Designing an antibody against a Sphaerobacter protein

The target is a Halobacterial output domain-containing protein from Sphaerobacter.

Target sequence: MGDRKEPIELPPAPVRHALAVAARAAGVDPEQVTLLGYEAVTWPDAALGAPEPGRLYAQVLTPGYRVHLRVDGRAMTYHTDQGQRVVPAR

Starting antibody Fv, numbered sequentially along each chain: VH: QVQLVQSGAEVKKPGASVKVSCKASGYRFDFGPTHWVRQAPGQGLEWMGWISNVTGKANYTQMFQGRVTMTRDTSISTAYMEVSRLRSDDTAVYYCARIFEESWLDDGEDVWGKGTTVTVSS VL: QSALTQPPSASGSPGQSVTISCTGTSSDIGGYDYVSWYQQHPGKAPKLMIYEVSKRPSGVPDRFSGSKSGNTASLTVSGLQAEDEADYYCSSETKNRRYVFGGGTKLTVL

Co-folded model of the target and the binder:
Amino acid sequence: MGDRKEPIELPPAPVRHALAVAARAAGVDPEQVTLLGYEAVTWPDAALGAPEPGRLYAQVLTPGYRVHLRVDGRAMTYHTDQGQRVVPAR
Amino acid sequence: QVQLVQSGAEVKKPGASVKVSCKASGYRFDFGPTHWVRQAPGQGLEWMGWISNVTGKANYTQMFQGRVTMTRDTSISTAYMEVSRLRSDDTAVYYCARIFEESWLDDGEDVWGKGTTVTVSS
Amino acid sequence: QSALTQPPSASGSPGQSVTISCTGTSSDIGGYDYVSWYQQHPGKAPKLMIYEVSKRPSGVPDRFSGSKSGNTASLTVSGLQAEDEADYYCSSETKNRRYVFGGGTKLTVL
Repeated sequence: MGDRKEPIELPPAPVRHALAVAARAAGVDPEQVTLLGYEAVTWPDAALGAPEPGRLYAQVLTPGYRVHLRVDGRAMTYHTDQGQRVVPAR
Repeated sequence: QVQLVQSGAEVKKPGASVKVSCKASGYRFDFGPTHWVRQAPGQGLEWMGWISNVTGKANYTQMFQGRVTMTRDTSISTAYMEVSRLRSDDTAVYYCARIFEESWLDDGEDVWGKGTTVTVSS
Repeated sequence: QSALTQPPSASGSPGQSVTISCTGTSSDIGGYDYVSWYQQHPGKAPKLMIYEVSKRPSGVPDRFSGSKSGNTASLTVSGLQAEDEADYYCSSETKNRRYVFGGGTKLTVL
């Protein structure tokens, strides 16, 4: 019963960072954020698929992730690049 | 375009309560906290607490223990702060703010309301 | 109430540099990287100048810089200009995601 282990595979670092950002924004511990799933995306520009009105963004293809998570029973979506940028989506 | 619009000035007597509203526009209100900060006449800034607009849970300074309630209504992008059992030393300008805490929100911008003057006098 | 100690005043001539200190403890400045600096002109709301110790918001000129060492954070304003005359407040995270401000420093441009 306890002698068989599945390997623990960590999500990519930008996805783990998005969980931390979401937890801090919500005022909860990171363990209270549930990762529902993620997918790799190449965004058309530096807005990471979530542009703010009236803002300008570098027009460069930006690899990253779409991150689906749950905080306090609410499903939320964040977009990332391959580094430290994390922006909320819908 | 990003702004916080606060309710108007209030004059109260000691022992009363005051509730200040703070309506947000131009950003994703329910993805981050709203902070409340006050400033008594001629004095410095005093952090009162924040409310998570995500969860509706608040984190208060110990000095306001039991006297301050922070709430929000995400359907109208509005945060509220209520101080009960007012004393004369609660006379201050009360600010709501979106304080930039992480690079993820809006390229390092913060937003402050213009403040709501609350005067407590007998 | 101020848990962070700032000098009550600072001054400099146009073009000079001024450094404002903000001293706390290991329970705030020394233990957390959420250290910010705010500028406040008379009658106006505070404006964020520095966050996360040393980062500048968009639109803040690079003559404003922040740093920390141990329990002391510093704001340096180089190339001092008349419009820099204002009150400056530091802030820091404390335990349980709470925050505290310094007492403020009145910066005078001579």

Every structure and outcome here is a computer prediction, not a lab result.

The first trial makes heavy Phe100Asp + light Thr94Lys, in the two CDR3 loops, where neither residue steadily touches the target. In comparison to the reference (the best design so far, here the start), this binder shows a predicted loss of affinity and is set aside. It has no reliable pose, and direct contacts don't explain the loss.

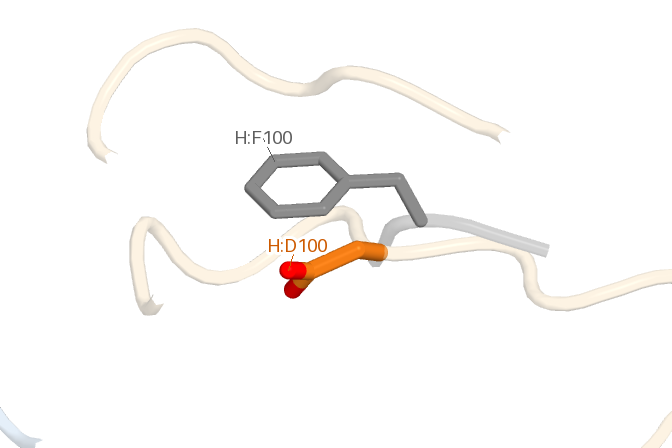
Heavy Phe100Asp, with the old side chain gray and the new one orange; target residues, blue in these close-ups, are too distant to appear. Only one of the repeated predictions is pictured each time, with dashes for its possible hydrogen bonds; the text counts only contacts that most of the models share.

Heavy Asp30Glu + Ile99Phe comes next. Asp30, in CDR-H1, forms a salt bridge and a backbone hydrogen bond with target Arg74, while Ile99 has no steady contact. The pair tends to leave predicted binding alone, so the reference stays. Neither new residue holds the target, which suggests the Arg74 salt bridge is dispensable.

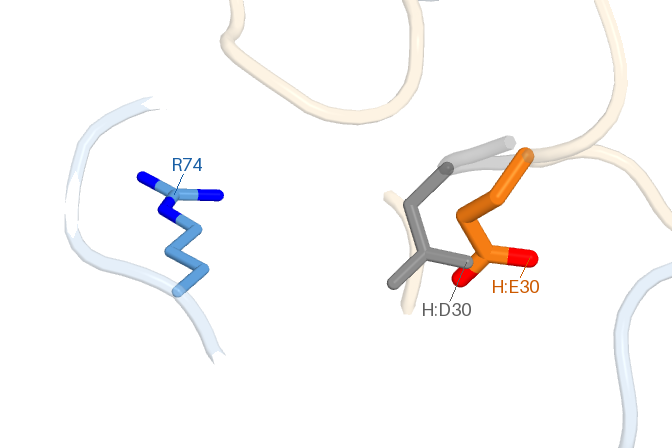
Heavy Asp30Glu beside target Arg74.

In heavy Gly26Phe + Phe31Leu + Thr55Arg, Gly26 grazes target Glu52, Phe31 rests on target Met76, Tyr78 and Pro88, and Thr55, in CDR-H2, meets target Ala26 and Asp72. Versus the reference, the variant is predicted to be a much weaker binder. No dependable pose emerges. Removing a ring from a hydrophobic patch could be costly, as could the added bulk elsewhere.

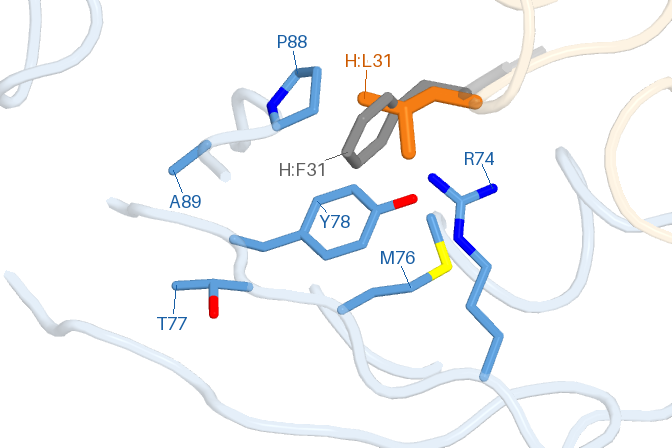
Heavy Phe31Leu, overlaid on the earlier pose, near target Met76, Tyr78 and Pro88.

The next trial combines heavy Ser52Thr + Ser103Arg + Glu109Asp with light Tyr34His. Ser52 hydrogen-bonds to the backbone of target Ala26, Ser103 and Glu109 brush target Gln84 and Arg55 respectively, and Tyr34 leans on target Arg24. The modelled effect is reduced engagement. The pose is uncertain, but threonine's extra methyl may crowd a close approach to the target backbone.

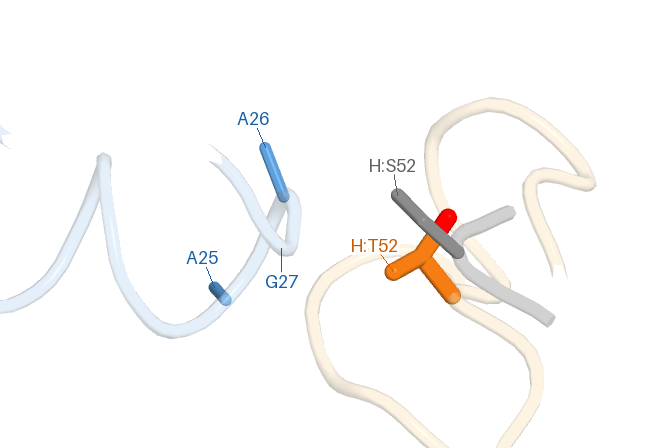
Heavy Ser52Thr near target Ala25, Ala26 and Gly27.

Heavy Thr55Gln + Asp106Leu with light Glu93Leu alters Thr55's contact with target Ala26 and Asp72, an aspartate near the like-charged target Glu52, and Glu93's salt bridge to target Arg24. Predicted binding deteriorates sharply. The complex cannot be placed with confidence. Losing a charge partner for Arg24 may outweigh any relief from repulsion, though the longer glutamine could also contribute.

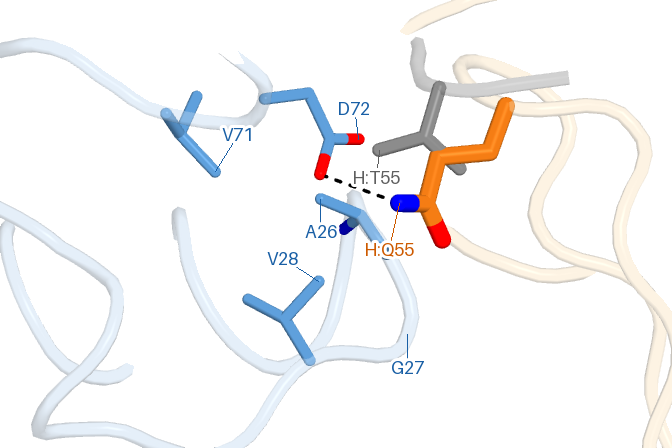
Heavy Thr55Gln near target Ala26, Val28 and Asp72.

Heavy Pro33Ala + Ile99Phe + Phe100Asp with light Lys95Ser involves residues with no steady contact, apart from Pro33 skimming target Ala25. Once these replacements are made, the modelled interaction is strengthened, and this becomes the reference.

The new side chains add no contacts, but their neighbors adjust. Heavy Val54 settles on target Ala25, heavy Thr55 hydrogen-bonds to the backbone of target Ala26, and heavy Arg28 trades its salt bridge with target Glu52 for a hydrogen bond to the backbone of target Ala89. The gain plausibly comes from how the loops sit. Phe100Asp also featured in the weaker first variant, so its company seems to matter.

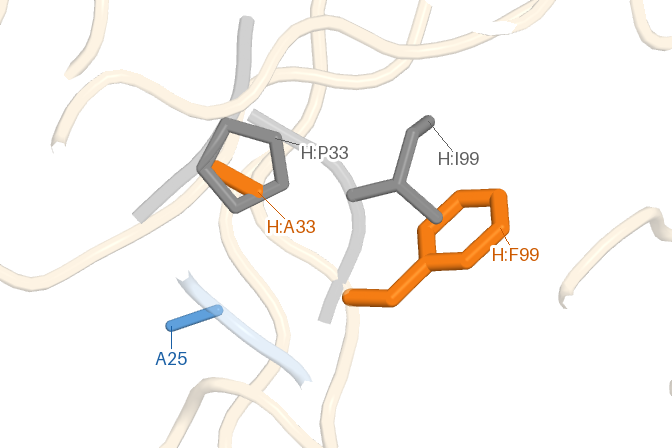
Heavy Pro33Ala + Ile99Phe with target Ala25.

In heavy Gly26Asn + Ser103Thr + Asp106Gly, only Asp106 starts near the target, lightly touching its Gln84 and Arg85. Compared with the reference, this binder shows a loss of predicted affinity. Asn26 just reaches target Glu52, Thr103 just reaches target Val86, and Gly106 has no steady contact. Such faint changes leave the result unexplained.

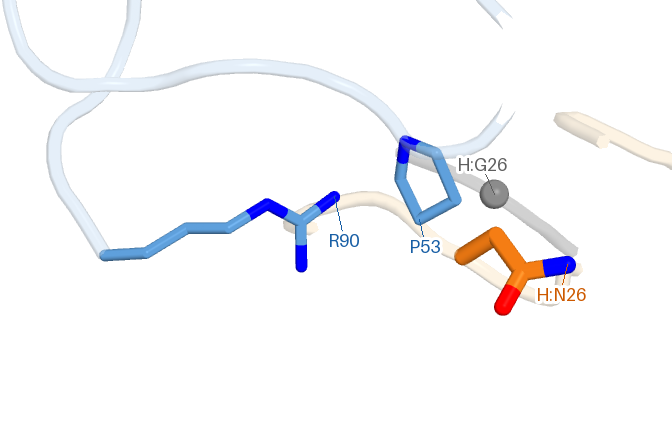
Heavy Gly26Asn near target Pro53 and Arg90.

Consider heavy Gly26Leu + Val54Ala, where Gly26 is clear of the target and Val54 nestles against its Ala25, Ala26 and Met76. The pair greatly worsens predicted binding, and no trustworthy pose remains. Alanine may underfill that hydrophobic spot, although every variant replacing Gly26 has also fared worse.

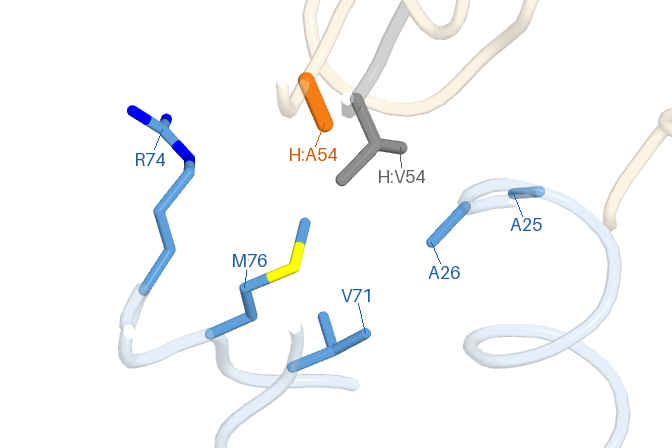
Heavy Val54Ala near target Ala25, Ala26 and Met76.

Heavy Ser103Gly with light Arg97Leu pairs a noncontacting serine with a CDR-L3 arginine that lies along target Arg24 and hydrogen-bonds to its backbone, despite their like charges. The variant is expected to bind far more weakly than the reference. Its pose is unresolved. Leucine's side chain cannot donate that hydrogen bond, and glycine may loosen CDR-H3.

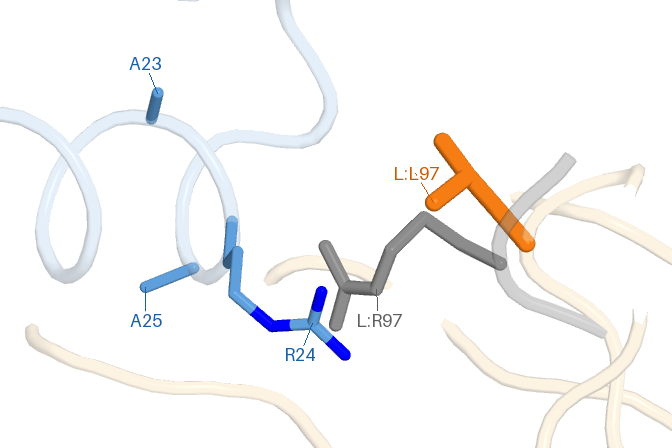
Light Arg97Leu, overlaid on the earlier pose, beside target Ala23, Arg24 and Ala25.

Light Tyr34His + Thr94Lys + Asn96Gly changes the CDR-L1 tyrosine resting on target Arg24 and two CDR-L3 residues without steady contacts. Modelled engagement improves, making this the new reference. His34 only grazes Arg24, and the other two still make no steady contact, so the interface offers no clear explanation. Glycine might ease a turn in the loop; the other two replacements each appeared earlier in a weaker variant.

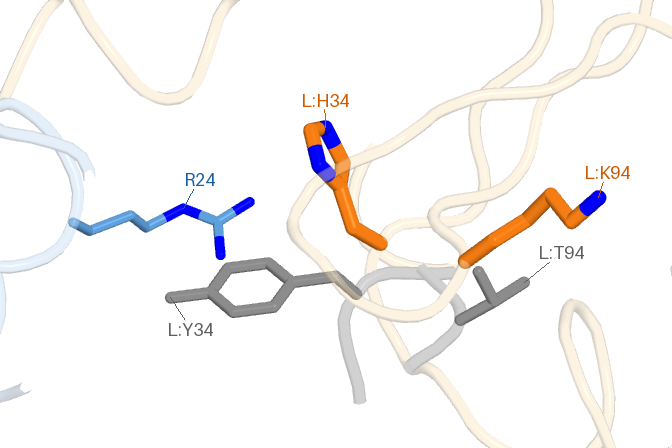
Light Tyr34His + Thr94Lys with target Arg24.

With heavy Phe31Met + Thr55Asn + Glu101Gln, the contacts in play are Phe31's hydrophobic patch, Thr55's hold on target Ala26 and Asp72, and Glu101's light touch on target Arg24. Relative to the reference, predicted binding falls steeply. Yet Met31 keeps the same partners, Asn55 keeps the backbone bond and adds a hydrogen bond to Asp72, and Gln101 still grazes Arg24. The missing ring or negative charge may matter in ways the contacts don't reveal.

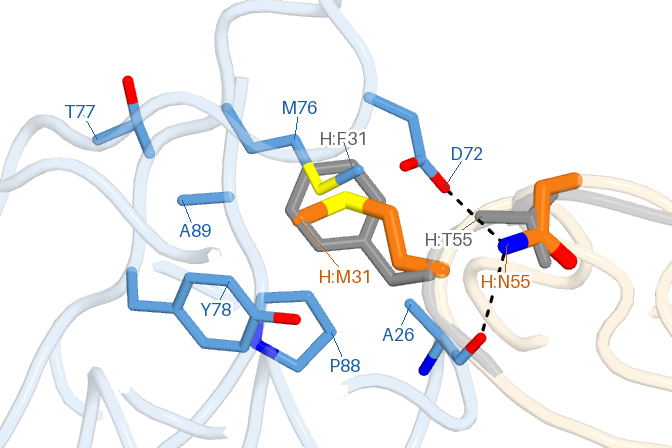
Heavy Phe31Met + Thr55Asn near target Ala26, Asp72, Met76, Tyr78 and Pro88.

Heavy Val54Ile + Glu101Lys + Asp107Asn with light Arg97Gly alters the valine on target Ala25, Ala26 and Met76, two residues beside target Arg24, and Asp107's salt bridge to target Arg55. With these in place, the computed interaction is badly undermined. There is no convincing pose. Lysine probably repels Arg24 just as Arg97's hydrogen bond disappears, but the causes cannot be separated.

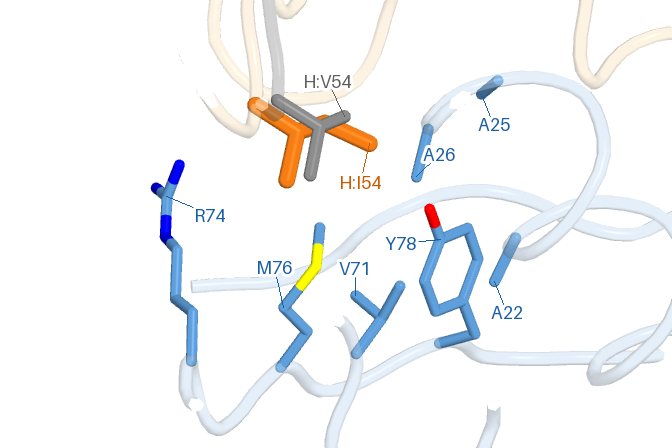
Heavy Val54Ile near target Ala25, Ala26 and Met76.

In heavy Lys57Arg + Asp107Gly, the CDR-H2 lysine skims target Ala26, Gly27 and Val28, and the CDR-H3 aspartate pairs with target Arg55. This binder shows a predicted gain in affinity and becomes the reference.

Arg57 lies against target Val28 and forms a salt bridge with target Asp72, which its long reach and broad charged tip seem to suit. Gly107 makes no steady contact, but in the shifted pose heavy Asp106 and Glu109 both pair with Arg55. Heavy Arg28 also gains contacts with target Ala50 and Glu52. Either replacement could be driving the improvement.

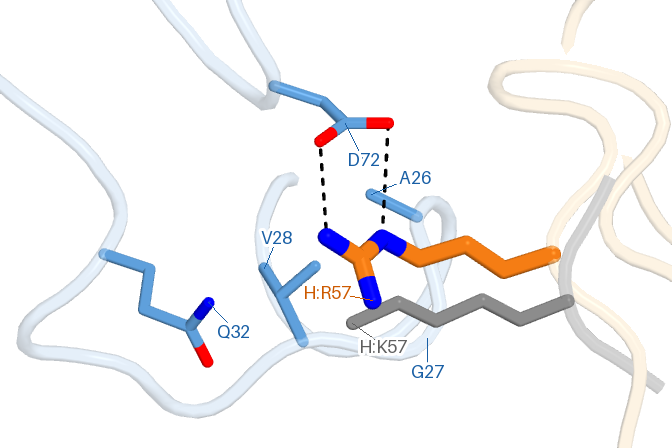
Heavy Lys57Arg near target Val28 and Asp72.

Now take heavy Phe31Tyr + Ser52Asn + Val54Ile. Phe31 currently covers target Met76, Pro88, Ala89 and Arg90, Ser52 bonds to the backbone of target Ala25, and Val54 touches target Ala25 and Met76. The combination makes predicted binding much worse. Tyr31 keeps only Pro88 and Ala89, Asn52 loses the hydrogen bond, and Ile54 keeps only Met76. Heavy Thr55 also lets go of target Ala26, suggesting that slightly larger side chains pry this snug region apart.

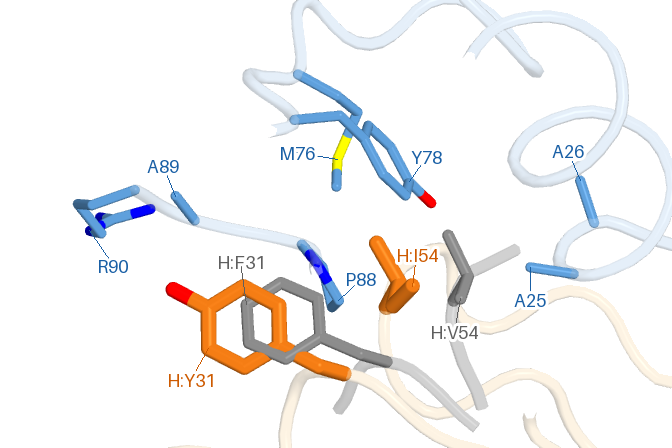
Heavy Phe31Tyr + Val54Ile near target Ala25, Met76, Pro88 and Ala89.

Heavy Phe31Val + Glu101Tyr replaces that same ring and a glutamate that now forms a salt bridge with target Arg24. Versus the reference, the variant is predicted to be far weaker. Val31 reaches only target Met76 and Pro88, Tyr101 merely brushes Arg24, and heavy Arg28 loses contacts with target Ala50 and Glu52. Reduced hydrophobic coverage and the lost charge pair are both plausible causes.

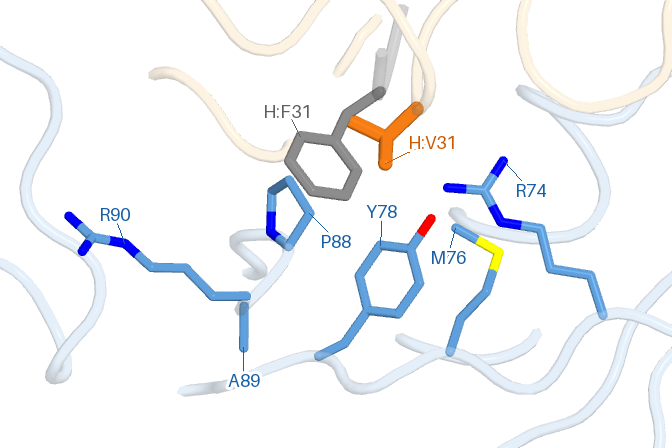
Heavy Phe31Val near target Met76, Pro88, Ala89 and Arg90.

In heavy Tyr27Lys + Ser52Tyr + Arg57Asn, Tyr27 grazes target Glu52 and Pro53, Ser52 sits against target Ala25 and Ala26, and Arg57 holds target Val28 and Asp72. Modelled engagement is greatly reduced, with no settled pose. Tyrosine is probably too large for serine's place, and short, neutral asparagine cannot preserve the salt bridge.

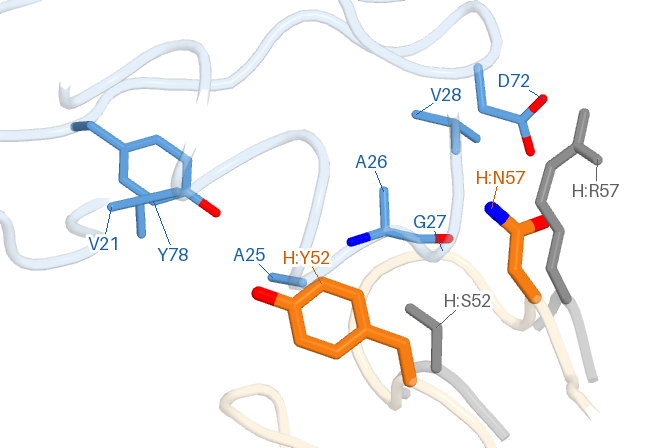
Heavy Ser52Tyr + Arg57Asn, overlaid on the earlier pose, near target Ala25, Ala26, Val28 and Asp72.

Heavy Ala58Thr + Glu109Leu with light Arg97Phe changes a noncontacting alanine, a salt bridge to target Arg55 and the hydrogen bond to the backbone of target Arg24. Predicted binding deteriorates markedly. Phe97 spreads over target Arg24, Gly27 and Val28 without that bond, while Thr58 and Leu109 have no steady contact. The pose shifts, taking heavy Phe31 off target Met76. The added hydrophobic contact apparently cannot make up for the polar anchors.

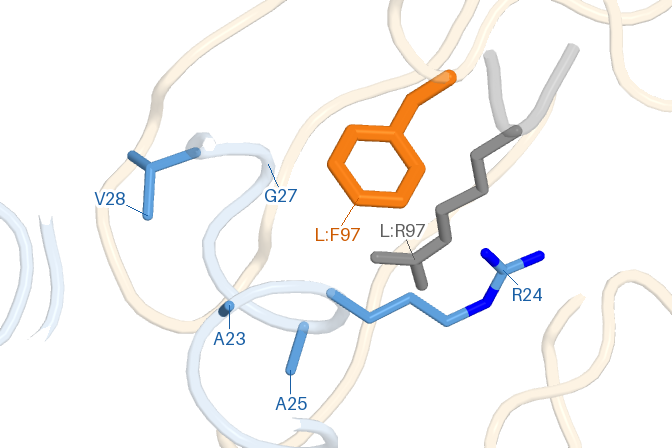
Light Arg97Phe near target Arg24, Gly27 and Val28.

Heavy Trp50Tyr + Leu105Asp + Glu109Tyr with light Tyr99Trp involves Trp50 on target Gly27, Leu105 against target Glu52, Glu109 paired with target Arg55, and Tyr99 brushing target Arg24. Once these are made, the predicted interaction is severely weakened. Tyr50 only skims Gly27, Asp105 only skims target Gln84, and Tyr109 and Trp99 lose touch. The pose moves and heavy Arg28 releases Glu52. Asp105 may be repelled by that glutamate, and the smaller ring may cover Gly27 less well.

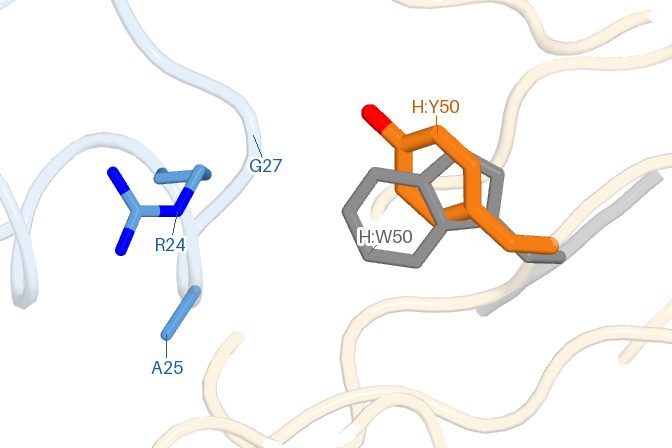
Heavy Trp50Tyr near target Arg24, Ala25 and Gly27.

The best design overall carries heavy Pro33Ala + Lys57Arg + Ile99Phe + Phe100Asp + Asp107Gly and light Tyr34His + Thr94Lys + Lys95Ser + Asn96Gly. It is predicted to bind far better than the start, with a confidently modelled interface.

Final sequence: VH: QVQLVQSGAEVKKPGASVKVSCKASGYRFDFGATHWVRQAPGQGLEWMGWISNVTGRANYTQMFQGRVTMTRDTSISTAYMEVSRLRSDDTAVYYCARFDEESWLDGGEDVWGKGTTVTVSS VL: QSALTQPPSASGSPGQSVTISCTGTSSDIGGYDHVSWYQQHPGKAPKLMIYEVSKRPSGVPDRFSGSKSGNTASLTVSGLQAEDEADYYCSSEKSGRRYVFGGGTKLTVL

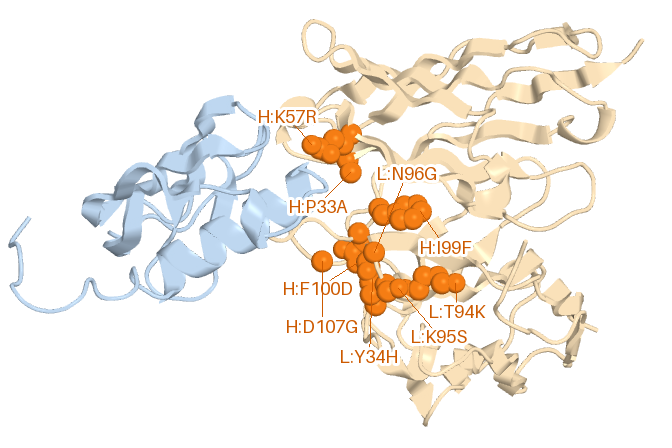
The final complex, with the target pale blue, the binder pale orange and side chains that differ from the start as orange spheres.

Because replacements always came in groups, the lessons for single positions are inferences. Around target Ala25, Ala26 and Gly27, the predictions favor a close fit: small Ser52 and Thr55 on the heavy chain to hydrogen-bond with the backbone, Val54 for compact packing, and Trp50 as a broad cover. The neighboring target surface around Met76 and Pro88 suits phenylalanine at heavy 31, since variants with leucine, methionine, tyrosine or valine all did much worse. Heavy Trp104, never varied, also rests on Pro88.

The target's charged residues are best met with complementary partners: heavy Glu101 and light Glu93 for Arg24, heavy Asp106 and Glu109 for Arg55, heavy Arg57 for Asp72, and heavy Arg28 for Glu52. Light Arg97 is the exception, apparently earning its place beside target Arg24 through a backbone hydrogen bond.

The predictions favor preserving this core while exploring nearby loop positions that make little contact. They argue against enlarging heavy 52, resizing heavy 54 or 55, replacing heavy Gly26, or trading the polar anchors at target Arg24 for hydrophobic side chains.